Target, the Spo0E like sporulation regulatory protein from Thermoanaerobacterium: MKEIYKNGDNIMLLYKIVLLKKRIDKVREELDSLIKEGGDYSQVLTVSQKLDALIVNYTKIKGEIKDGNN

Starting antibody Fv, numbered sequentially along each chain: VH: EVQLVESGGGVVQPGGSLRLSCAVSGFTISNYDMHWVRQAPGKGLDWVSLINDGINAIYYADSVKGRFTISRDSSKNSLYLQMNSLRTEDTALYYCAKEPLSYDDDDDDDDEIWGQGTMVTVSS VL: DIQMTQSPSSLSASVGDRVTITCRASQSVLLFLNWYQQKPGKAPKLLIYVANILESGVPSRFSGSGSGTDFTLTISSLQPEDFATYYCQQGVTGVPTFGPGTKVDIK

In silico complex, binder last:
């Protein structure tokens, strides 16, 4: 990660990461509801794939921040 | 029903002032990041300002710093843009926009919503 | 501020073509890169967020890829309703910025 972020910019980055985590949690709740209510296969698949991609992205971002701190 | 309605645009001479309003219904404005974005006729999108209560921050594009002031009024559920010292290059259609995902977990709206815009023309 | 560029500035394509639009940031935005579609006389519409996540209701022919500074929007089989201008947008700093746009016209 590039070091040019000022304190305000670092706070915005952390805020964006928190929002990404919230989005993951919301999509997981959506998936759980679809499964519980017997949502059709196509809906369940679409939401499941979205959740997987969000988690991959979150993991990549967290990994890049960790590597940048090294 | 979620709506954002911009108003306050008009024709003004260089050096003049205008105050844009964005009246919001269907969500609590203070729970979301709110933006002003403009588009000059035939041109691309140009970010203007953002107000973010989650980190208690206000940001401006360099081109408008010192001339424009973003604000919100929770009692009227409205966003404002005070525009002073207007220049011809400020001529544009001005949109207000809500980013998705509230800082308050109880008032989460996942949609990004834009208004239809209000036209500002600065000409001599 | 992070400067954003897009390539090409415009292109002409036929229905059914594969279309690729690139976006470059002057410094890393990690995966915090959005794509917007705008049709004449209408407000922009979010297509893709966090580099490659489709917004609800966006057709699967749209896809995004990339990380860091280089990003790509792909339309696998162009449809009549896809003729529009496409903008990338970074939001990782406190100063969001848009790319200059790529206009996709009918050949």
């Amino acid at each position: 990660m590039k070091e040019i972020y000022k304190n305000g910019d670092n706070i915005m980055l952390l805020y964006k990461i928190v929002l990404l985590k919230k989005r993951i949690d919301k999509v997981r709740e959506e998936l759980d509801s679809l499964i519980k209510e017997g949502g059709d296969y196509s809906q369940v698949l679409t939401v499941s794939q979205k959740l997987d991609a969000l988690i991959v992205n979150y993991t990549k971002i967290k990994g890049e921040i960790k590597d940048g701190n090294n | 029903e979620v709506q954002l309605v911009e108003s306050g645009g008009g024709v003004v001479q260089p050096g003049g002032s205008l105050r844009l309003s964005c009246a919001v219904s269907g969500f609590t404005i203070s729970n979301y990041d709110m933006h002003w974005v403009r588009q000059a006729p035939g041109k691309g999108l140009d970010w203007v300002s953002l107000i973010n209560d989650g980190i208690n921050a206000i940001y401006y594009a360099d081109s408008v710093k010192g001339r424009f002031t973003i604000s919100r009024d929770s009692s009227k559920n409205s966003l404002y843009l005070q525009m002073n010292s207007l220049r011809t290059e400020d001529t544009a259609l001005y949109y207000c926009a809500k980013e998705p995902l509230s800082y308050d977990d109880d008032d989460d709206d996942d949609d990004e919503i834009w208004g239809q815009g209000t036209m500002v023309t600065v000409s001599s | 501020d992070i400067q954003m560029t897009q390539s090409p500035s415009s292109l002409s394509a036929s229905v059914g073509d594969r279309v690729t639009i690139t976006c470059r940031a002057s410094q890393s935005v990690l995966l915090f890169l959005n794509w917007y579609q705008q049709k004449p006389g209408k407000a922009p519409k979010l297509l893709i967020y966090v580099a490659n996540i489709l917004e609800s209701g966006v057709p699967s022919r749209f896809s995004g890829s990339g990380s860091g500074t280089d990003f790509t929007l792909t339309i696998s089989s162009l449809q009549p309703e896809d003729f529009a201008t496409y903008y990338c947008q970074q939001g990782v700093t406190g100063v969001p910025t848009f790319g200059p746009g790529t206009k996709v016209d009918i050949k």

All structures and outcomes here are computed predictions, not measurements.

## Design 1: heavy D33W, Y59S and L101W

Heavy Asp33 hydrogen-bonds to the target's Tyr15, heavy Tyr59 rests on target Met12, and heavy Leu101 lies against target Leu19 and Arg23. What these changes produce is essentially unaltered predicted binding, so the starting design remains the baseline.

Heavy Trp33 covers target Met12 and Tyr15, heavy Trp101 reaches Arg23 and Lys26, and heavy Ser59 makes no lasting contact. Gains and losses may cancel.

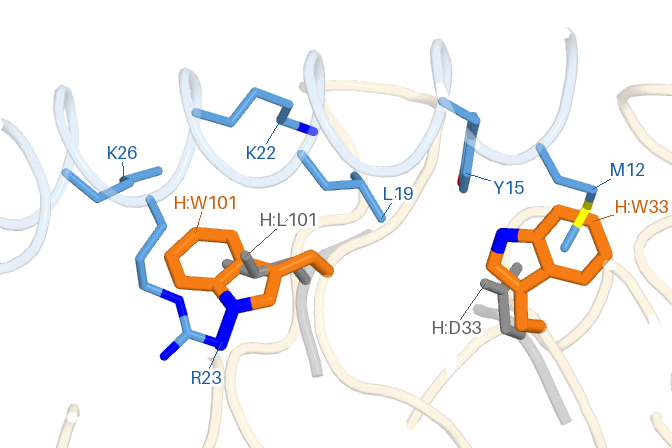
Heavy L101W and D33W near target Met12, Tyr15, Leu19 and Arg23, with old side chains gray, new ones orange and target residues blue. Here and below, any dashes link polar atoms that lie close in one sampled model; the description keeps to bonds found in a majority of the models.

## Design 2: light S28A, L30E and I53N

Light Ser28 makes a backbone hydrogen bond with target Tyr5. Light Leu30 touches target Leu13 and Glu64, and light Ile53 sits against Lys50, Ala53 and Leu54. Introduced together, the changes give a predicted affinity that is severely compromised.

No reliable pose emerges. Two hydrophobic contact residues become polar, and light Glu30 may repel target Glu64, but the effects cannot be separated.

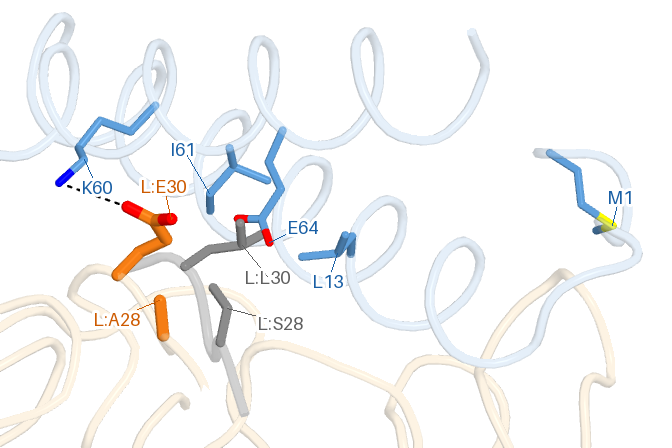
Light L30E and S28A near target Leu13, Ile61 and Glu64.

## Design 3: light F32D

Light Phe32 nestles among the target's Leu13, Lys16, Ile17 and Ile61. Upon this change, the complex is predicted to form far less readily.

The aspartate only grazes target Lys16, the binder shifts, and heavy Glu99 loses its salt bridge to that lysine. Despite the nearby positive charge, this largely hydrophobic site apparently suits a ring much better than a small carboxylate.

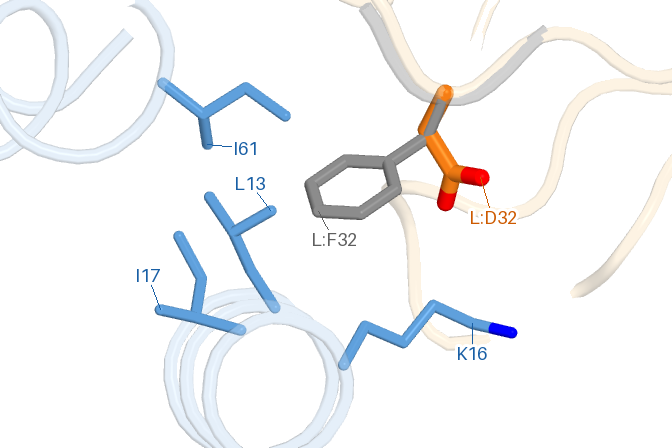
Light F32D among target Leu13, Lys16, Ile17 and Ile61.

## Design 4: heavy I55M and D110E, light I53W

Heavy Ile55 contacts target Ile11, Met12 and Tyr15, heavy Asp110 skims Lys26, and light Ile53 meets Lys50, Ala53 and Leu54. After these changes, the binder shows a large predicted loss in affinity relative to the baseline.

Its placement becomes uncertain, so contacts offer no explanation. As in design 2, light Ile53 is replaced, which hints that its size and shape matter.

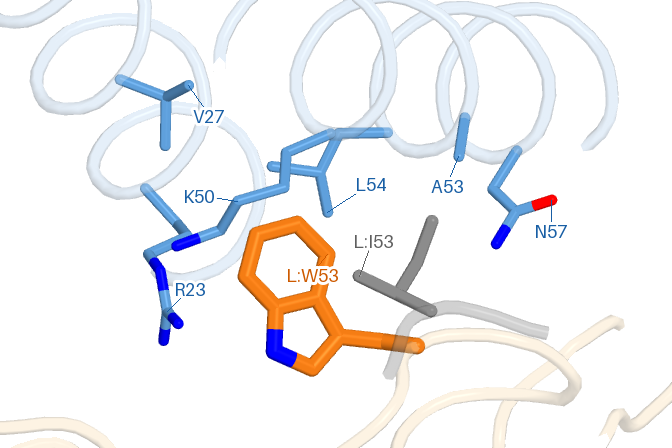
Light I53W near target Lys50, Ala53, Leu54 and Asn57.

## Design 5: heavy N52D

Heavy Asn52 lies against target Tyr15. The N52D variant is predicted to be a much weaker binder than the baseline.

No dependable pose is found. Because aspartate and asparagine are nearly the same shape, the likely problem is a negative charge beside the target's Met12 and Tyr15, where it would be costly to strip of water.

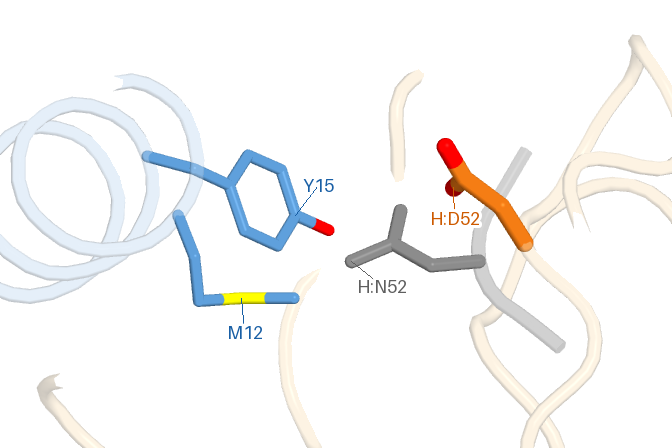
Heavy N52D, laid onto the earlier pose, beside target Met12 and Tyr15.

## Design 6: heavy D108K, light F32V and V50T

Heavy Asp108 forms a salt bridge with target Lys26, and light Phe32 fills the site around Leu13 and Ile61. Light Val50 contacts target Leu20 and Asn57, with a backbone hydrogen bond to the latter. This variant is expected to bind less tightly than the baseline.

Light Thr50 adds a hydrogen bond to target Asn57, but light Val32 hardly reaches Leu13 and Ile61. The salt bridges to target Lys26 and Lys16 disappear. Lost packing and charge pairing probably outweigh the new bond.

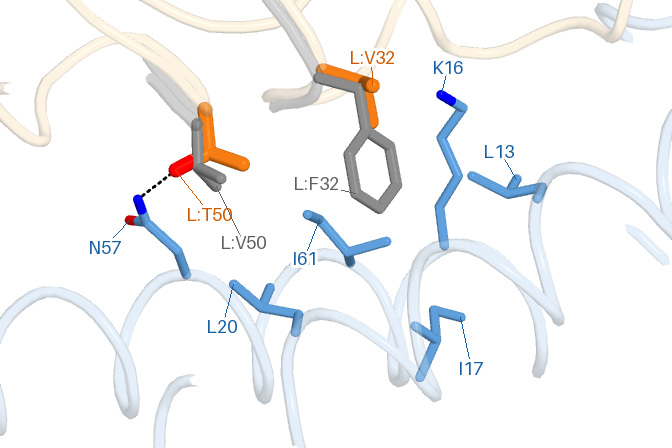
Light F32V and V50T near target Leu13, Leu20, Asn57 and Ile61.

## Design 7: light Q27F, S28Y and G94K

Light Gln27 brushes target Ile4, the light Ser28 backbone bonds to Tyr5, and light Gly94 just reaches Asp9 and Met12. What these changes produce is much weaker predicted binding.

The complex has no trustworthy pose. All three side chains grow, so crowding is plausible, perhaps especially where the glycine sat.

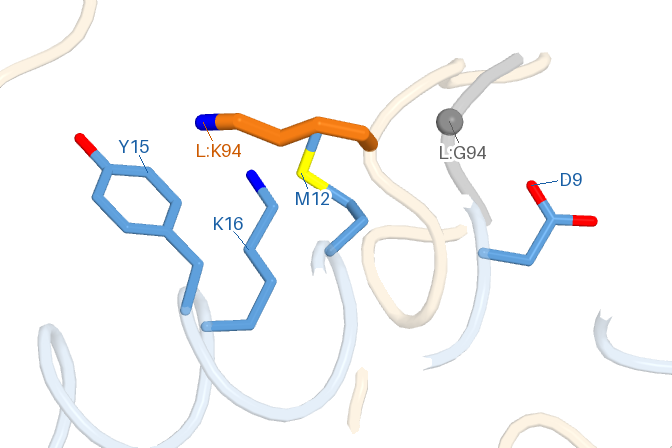
Light G94K, laid onto the earlier pose, near target Asp9, Met12, Tyr15 and Lys16.

## Design 8: heavy G54K

Heavy Gly54 has only glancing contact with target Tyr15. Introduced alone, G54K gives a predicted affinity that is improved, and this design becomes the baseline.

The lysine lies against target Tyr15, while heavy Asp33 loses its hold on that residue. Elsewhere, heavy Tyr103 gains contact with target Val18, and heavy Asp110 with Arg23. Lysine's long hydrocarbon stem probably helps by covering ring surface that glycine leaves exposed.

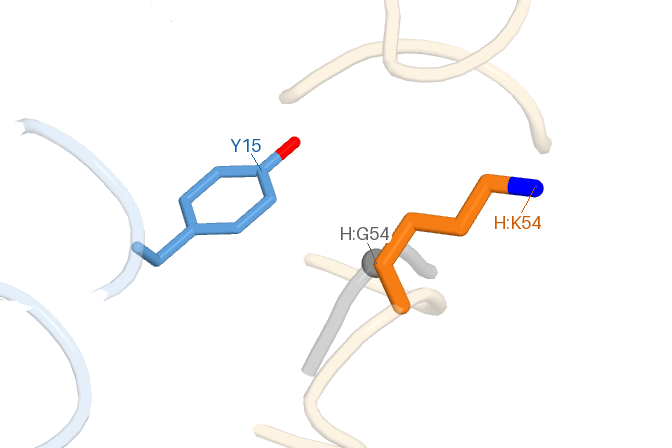
Heavy G54K beside target Tyr15.

## Design 9: heavy A57V and Y103D, light P96Y

Heavy Ala57 and light Pro96 make no persistent contact. Heavy Tyr103 spans target Tyr15, Val18, Leu19 and Lys22, with a backbone hydrogen bond to the lysine. Upon these changes, the complex is predicted to form more readily, and all three enter the baseline.

Heavy Asp103 stays against target Leu19 and forms a salt bridge with Lys22. Light Tyr96 hydrogen-bonds to target Lys16, and heavy Val57 grazes Ile11 and Met12. Engaging these lysines may repay the lost aromatic packing, though no single change can be credited.

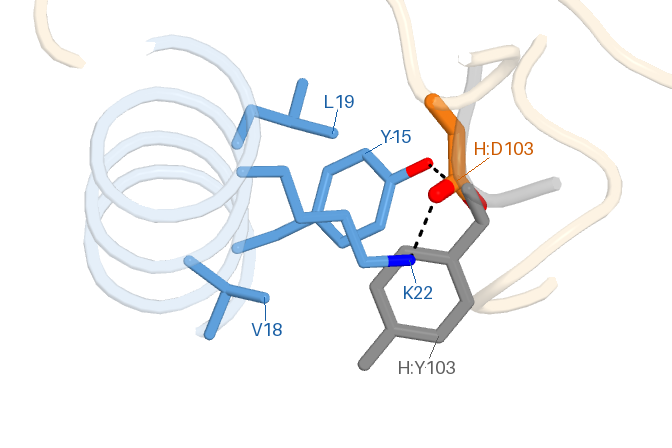
Heavy Y103D near target Tyr15, Val18, Leu19 and Lys22.

## Design 10: heavy D33Y and D107N, light L31F

Heavy Asp33 now only skims target Met12 and Tyr15. Heavy Asp107 makes a backbone hydrogen bond with target Lys26, and light Leu31 contacts Asn57, Lys60 and Ile61. After these changes, the binder shows a predicted loss in affinity relative to the baseline.

Light Phe31 keeps the same partners, but heavy Asn107 lets go of the target. Heavy Tyr33 settles on target Met12 and Tyr15, while heavy Ile55 and Lys54 lose those respective contacts. The ring may simply displace useful neighbours.

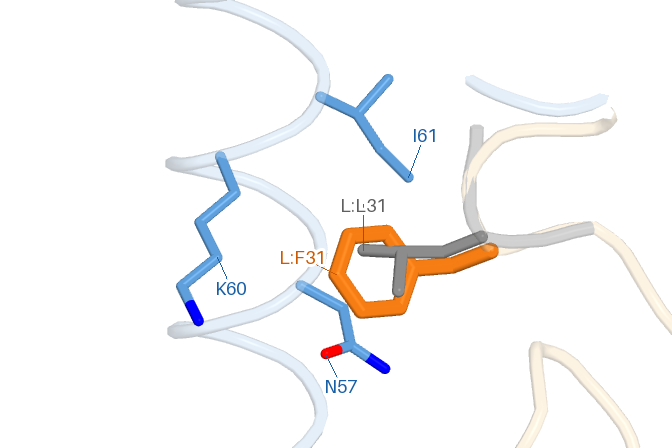
Light L31F against target Asn57, Lys60 and Ile61.

## Design 11: heavy P100G and D111E, light G91S

Heavy Pro100 brushes target Arg23, heavy Asp111 has no stable partner, and the light Gly91 backbone hydrogen-bonds to target Lys16. This variant is predicted to bind about as well as the baseline, which stays.

Light Ser91 preserves the backbone bond, and neither new heavy residue engages the target. Heavy Asp103 loses its salt bridge to target Lys22 with no evident net cost.

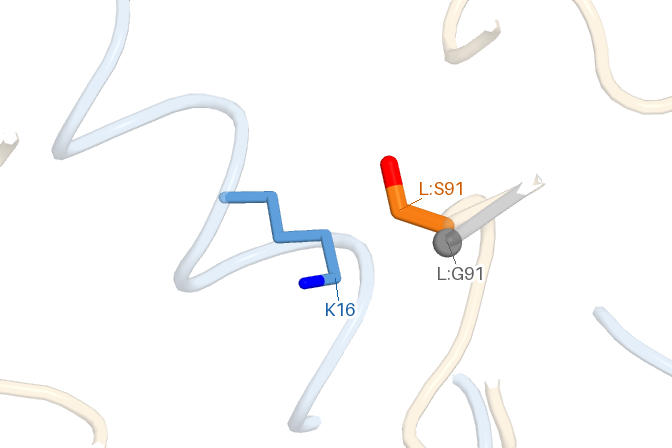
Light G91S beside target Lys16.

## Design 12: light G91S

Here only light Gly91, the backbone partner of target Lys16, changes. The variant is expected to bind about as tightly as the baseline and is not retained.

This time the serine only grazes target Lys16, and several other contacts come and go, including a new bond from heavy Tyr59 to the target's Gly8 backbone. Serine seems tolerated whether or not the Lys16 bond forms.

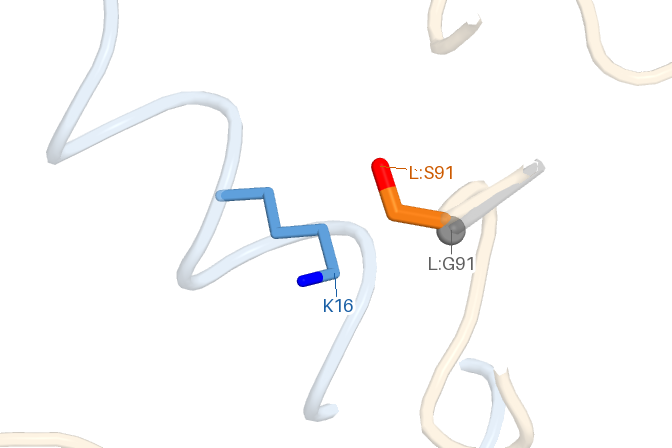
Light G91S next to target Lys16.

## Design 13: heavy D108E

Heavy Asp108 is by now only marginally in touch with target Lys26. What D108E produces is essentially unaltered predicted binding, and the baseline stands.

The glutamate finds no regular partner. Lengthening a mostly disengaged side chain while keeping its charge probably matters little.

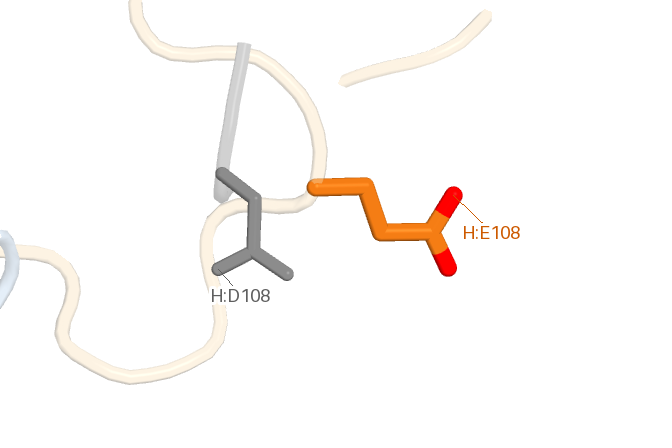
Heavy D108E, with the old binder laid onto the new pose and no target residue close enough to draw.

## Design 14: light S28G

Light Ser28 has no consistent target contact in the current baseline. Introduced into the binder, S28G gives a predicted affinity that is conserved, and the serine stays.

Glycine makes no steady contact either, suggesting that this side chain contributes little.

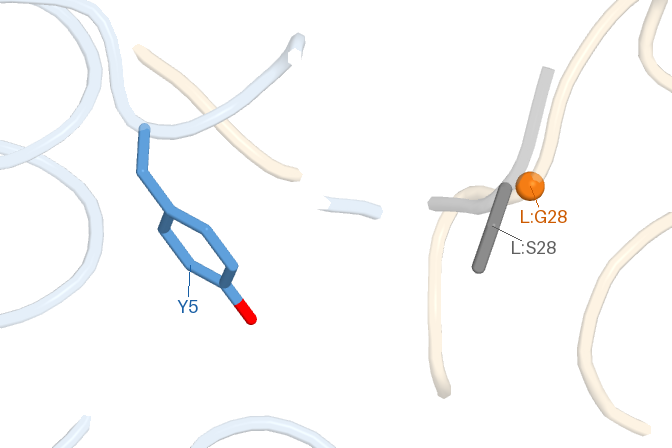
Light S28G near target Tyr5.

## Design 15: heavy N52V and D108Y, light L30W

Heavy Asn52 skims target Met12 and Tyr15, heavy Asp108 brushes Lys26, and light Leu30 contacts Leu13, Ile61 and Glu64. Upon these changes, the complex is predicted to form about as readily, leaving the baseline in place.

Heavy Val52 rests on target Tyr15, and heavy Tyr108 finds no partner. Light Trp30 spreads across target Met1, Ile4, Leu13, Glu64 and Ile65. However, heavy Ile55 loses target Met12 and light Gly91 loses its bond to Lys16, which may offset the broader packing.

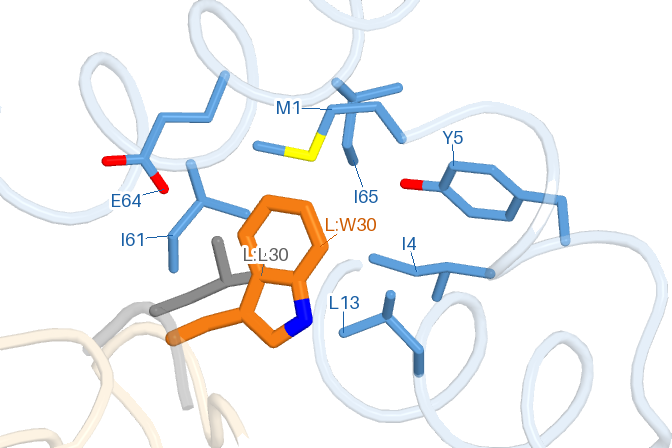
Light L30W near target Met1, Ile4, Leu13, Glu64 and Ile65.

## Design 16: heavy V57H, light F32L and V50H

Heavy Val57 grazes target Ile11 and Met12. Light Phe32 contacts target Leu13, Lys16 and Ile61, and light Val50 meets Leu20 and Asn57. After these changes, the binder shows a large predicted loss in affinity relative to the baseline.

Heavy His57 touches target Ile11, and light His50 keeps Leu20 and the backbone bond to Asn57. Light Leu32 retains only target Ile61. As with aspartate and valine, the smaller residue seems to underfill this site, although the histidines may also contribute.

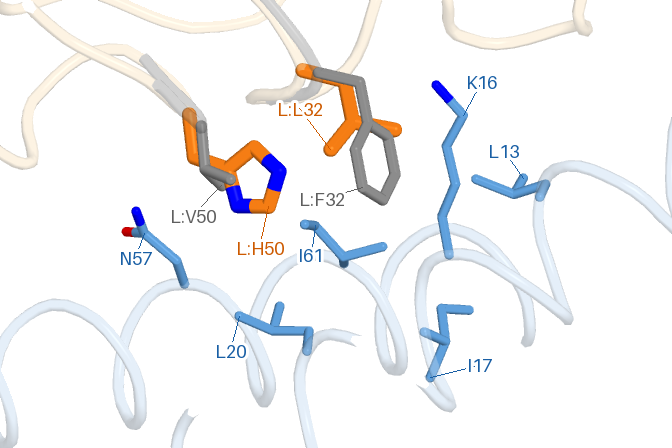
Light F32L and V50H near target Leu13, Lys16, Leu20, Asn57 and Ile61.

## Design 17: heavy D33I, N52P and P100G

Heavy Asp33 and Asn52 lightly touch target Met12 and Tyr15, and heavy Pro100 brushes Arg23. This variant is predicted to be a stronger binder than the baseline, and replaces it.

Heavy Ile33 and Pro52 both press on target Met12, while the heavy Gly100 backbone bonds to Arg23. Heavy Asp53 gains a hydrogen bond to target Tyr15 and heavy Asp105 a salt bridge to Lys22, although heavy Glu99 releases Lys16. Compact nonpolar groups around the methionine plausibly help, but no change is isolated.

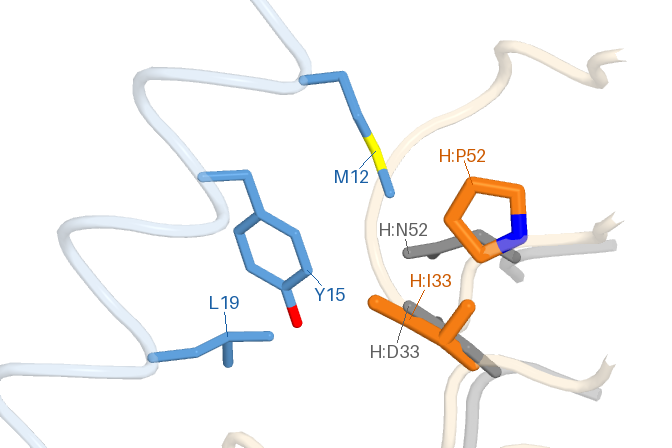
Heavy D33I and N52P near target Met12, Tyr15 and Leu19.

## What the target wants

Design 17 is the best overall, with a confidently modelled interface and much better predicted binding than the start. It carries heavy D33I, N52P, G54K, A57V, P100G and Y103D, plus light P96Y.

Final sequence: VH: EVQLVESGGGVVQPGGSLRLSCAVSGFTISNYIMHWVRQAPGKGLDWVSLIPDKINVIYYADSVKGRFTISRDSSKNSLYLQMNSLRTEDTALYYCAKEGLSDDDDDDDDDEIWGQGTMVTVSS VL: DIQMTQSPSSLSASVGDRVTITCRASQSVLLFLNWYQQKPGKAPKLLIYVANILESGVPSRFSGSGSGTDFTLTISSLQPEDFATYYCQQGVTGVYTFGPGTKVDIK

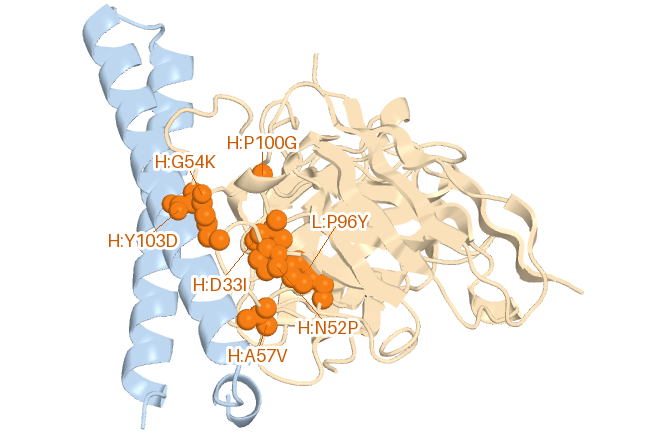
The final complex, with the target pale blue, the binder pale orange and changed side chains as orange spheres.

Around the target's Ile11, Met12 and Tyr15, the predictions favor compact nonpolar residues at heavy 33, 52 and 55, with a lysine at heavy 54 lying along the tyrosine. Target Lys22, Arg23 and Lys26 suit the aspartate-rich heavy loop, which offers both salt bridges and backbone hydrogen bonds. Target Lys16 takes hydrogen bonds from light Tyr96 and the light Gly91 backbone.

On the light chain, the predictions favor phenylalanine at 32 against target Leu13, Lys16 and Ile61, flanked by hydrophobic residues at 30 and 31. Light Val50 and Ile53 extend the packing to target Leu20 and Leu54.

The clearest changes to avoid are aspartate at light 32 or heavy 52, each very damaging to predicted binding on its own. Smaller residues at light 32, replacements of light Ile53 and added bulk at light 27, 28 and 94 also look unfavorable, though that evidence comes from combined changes.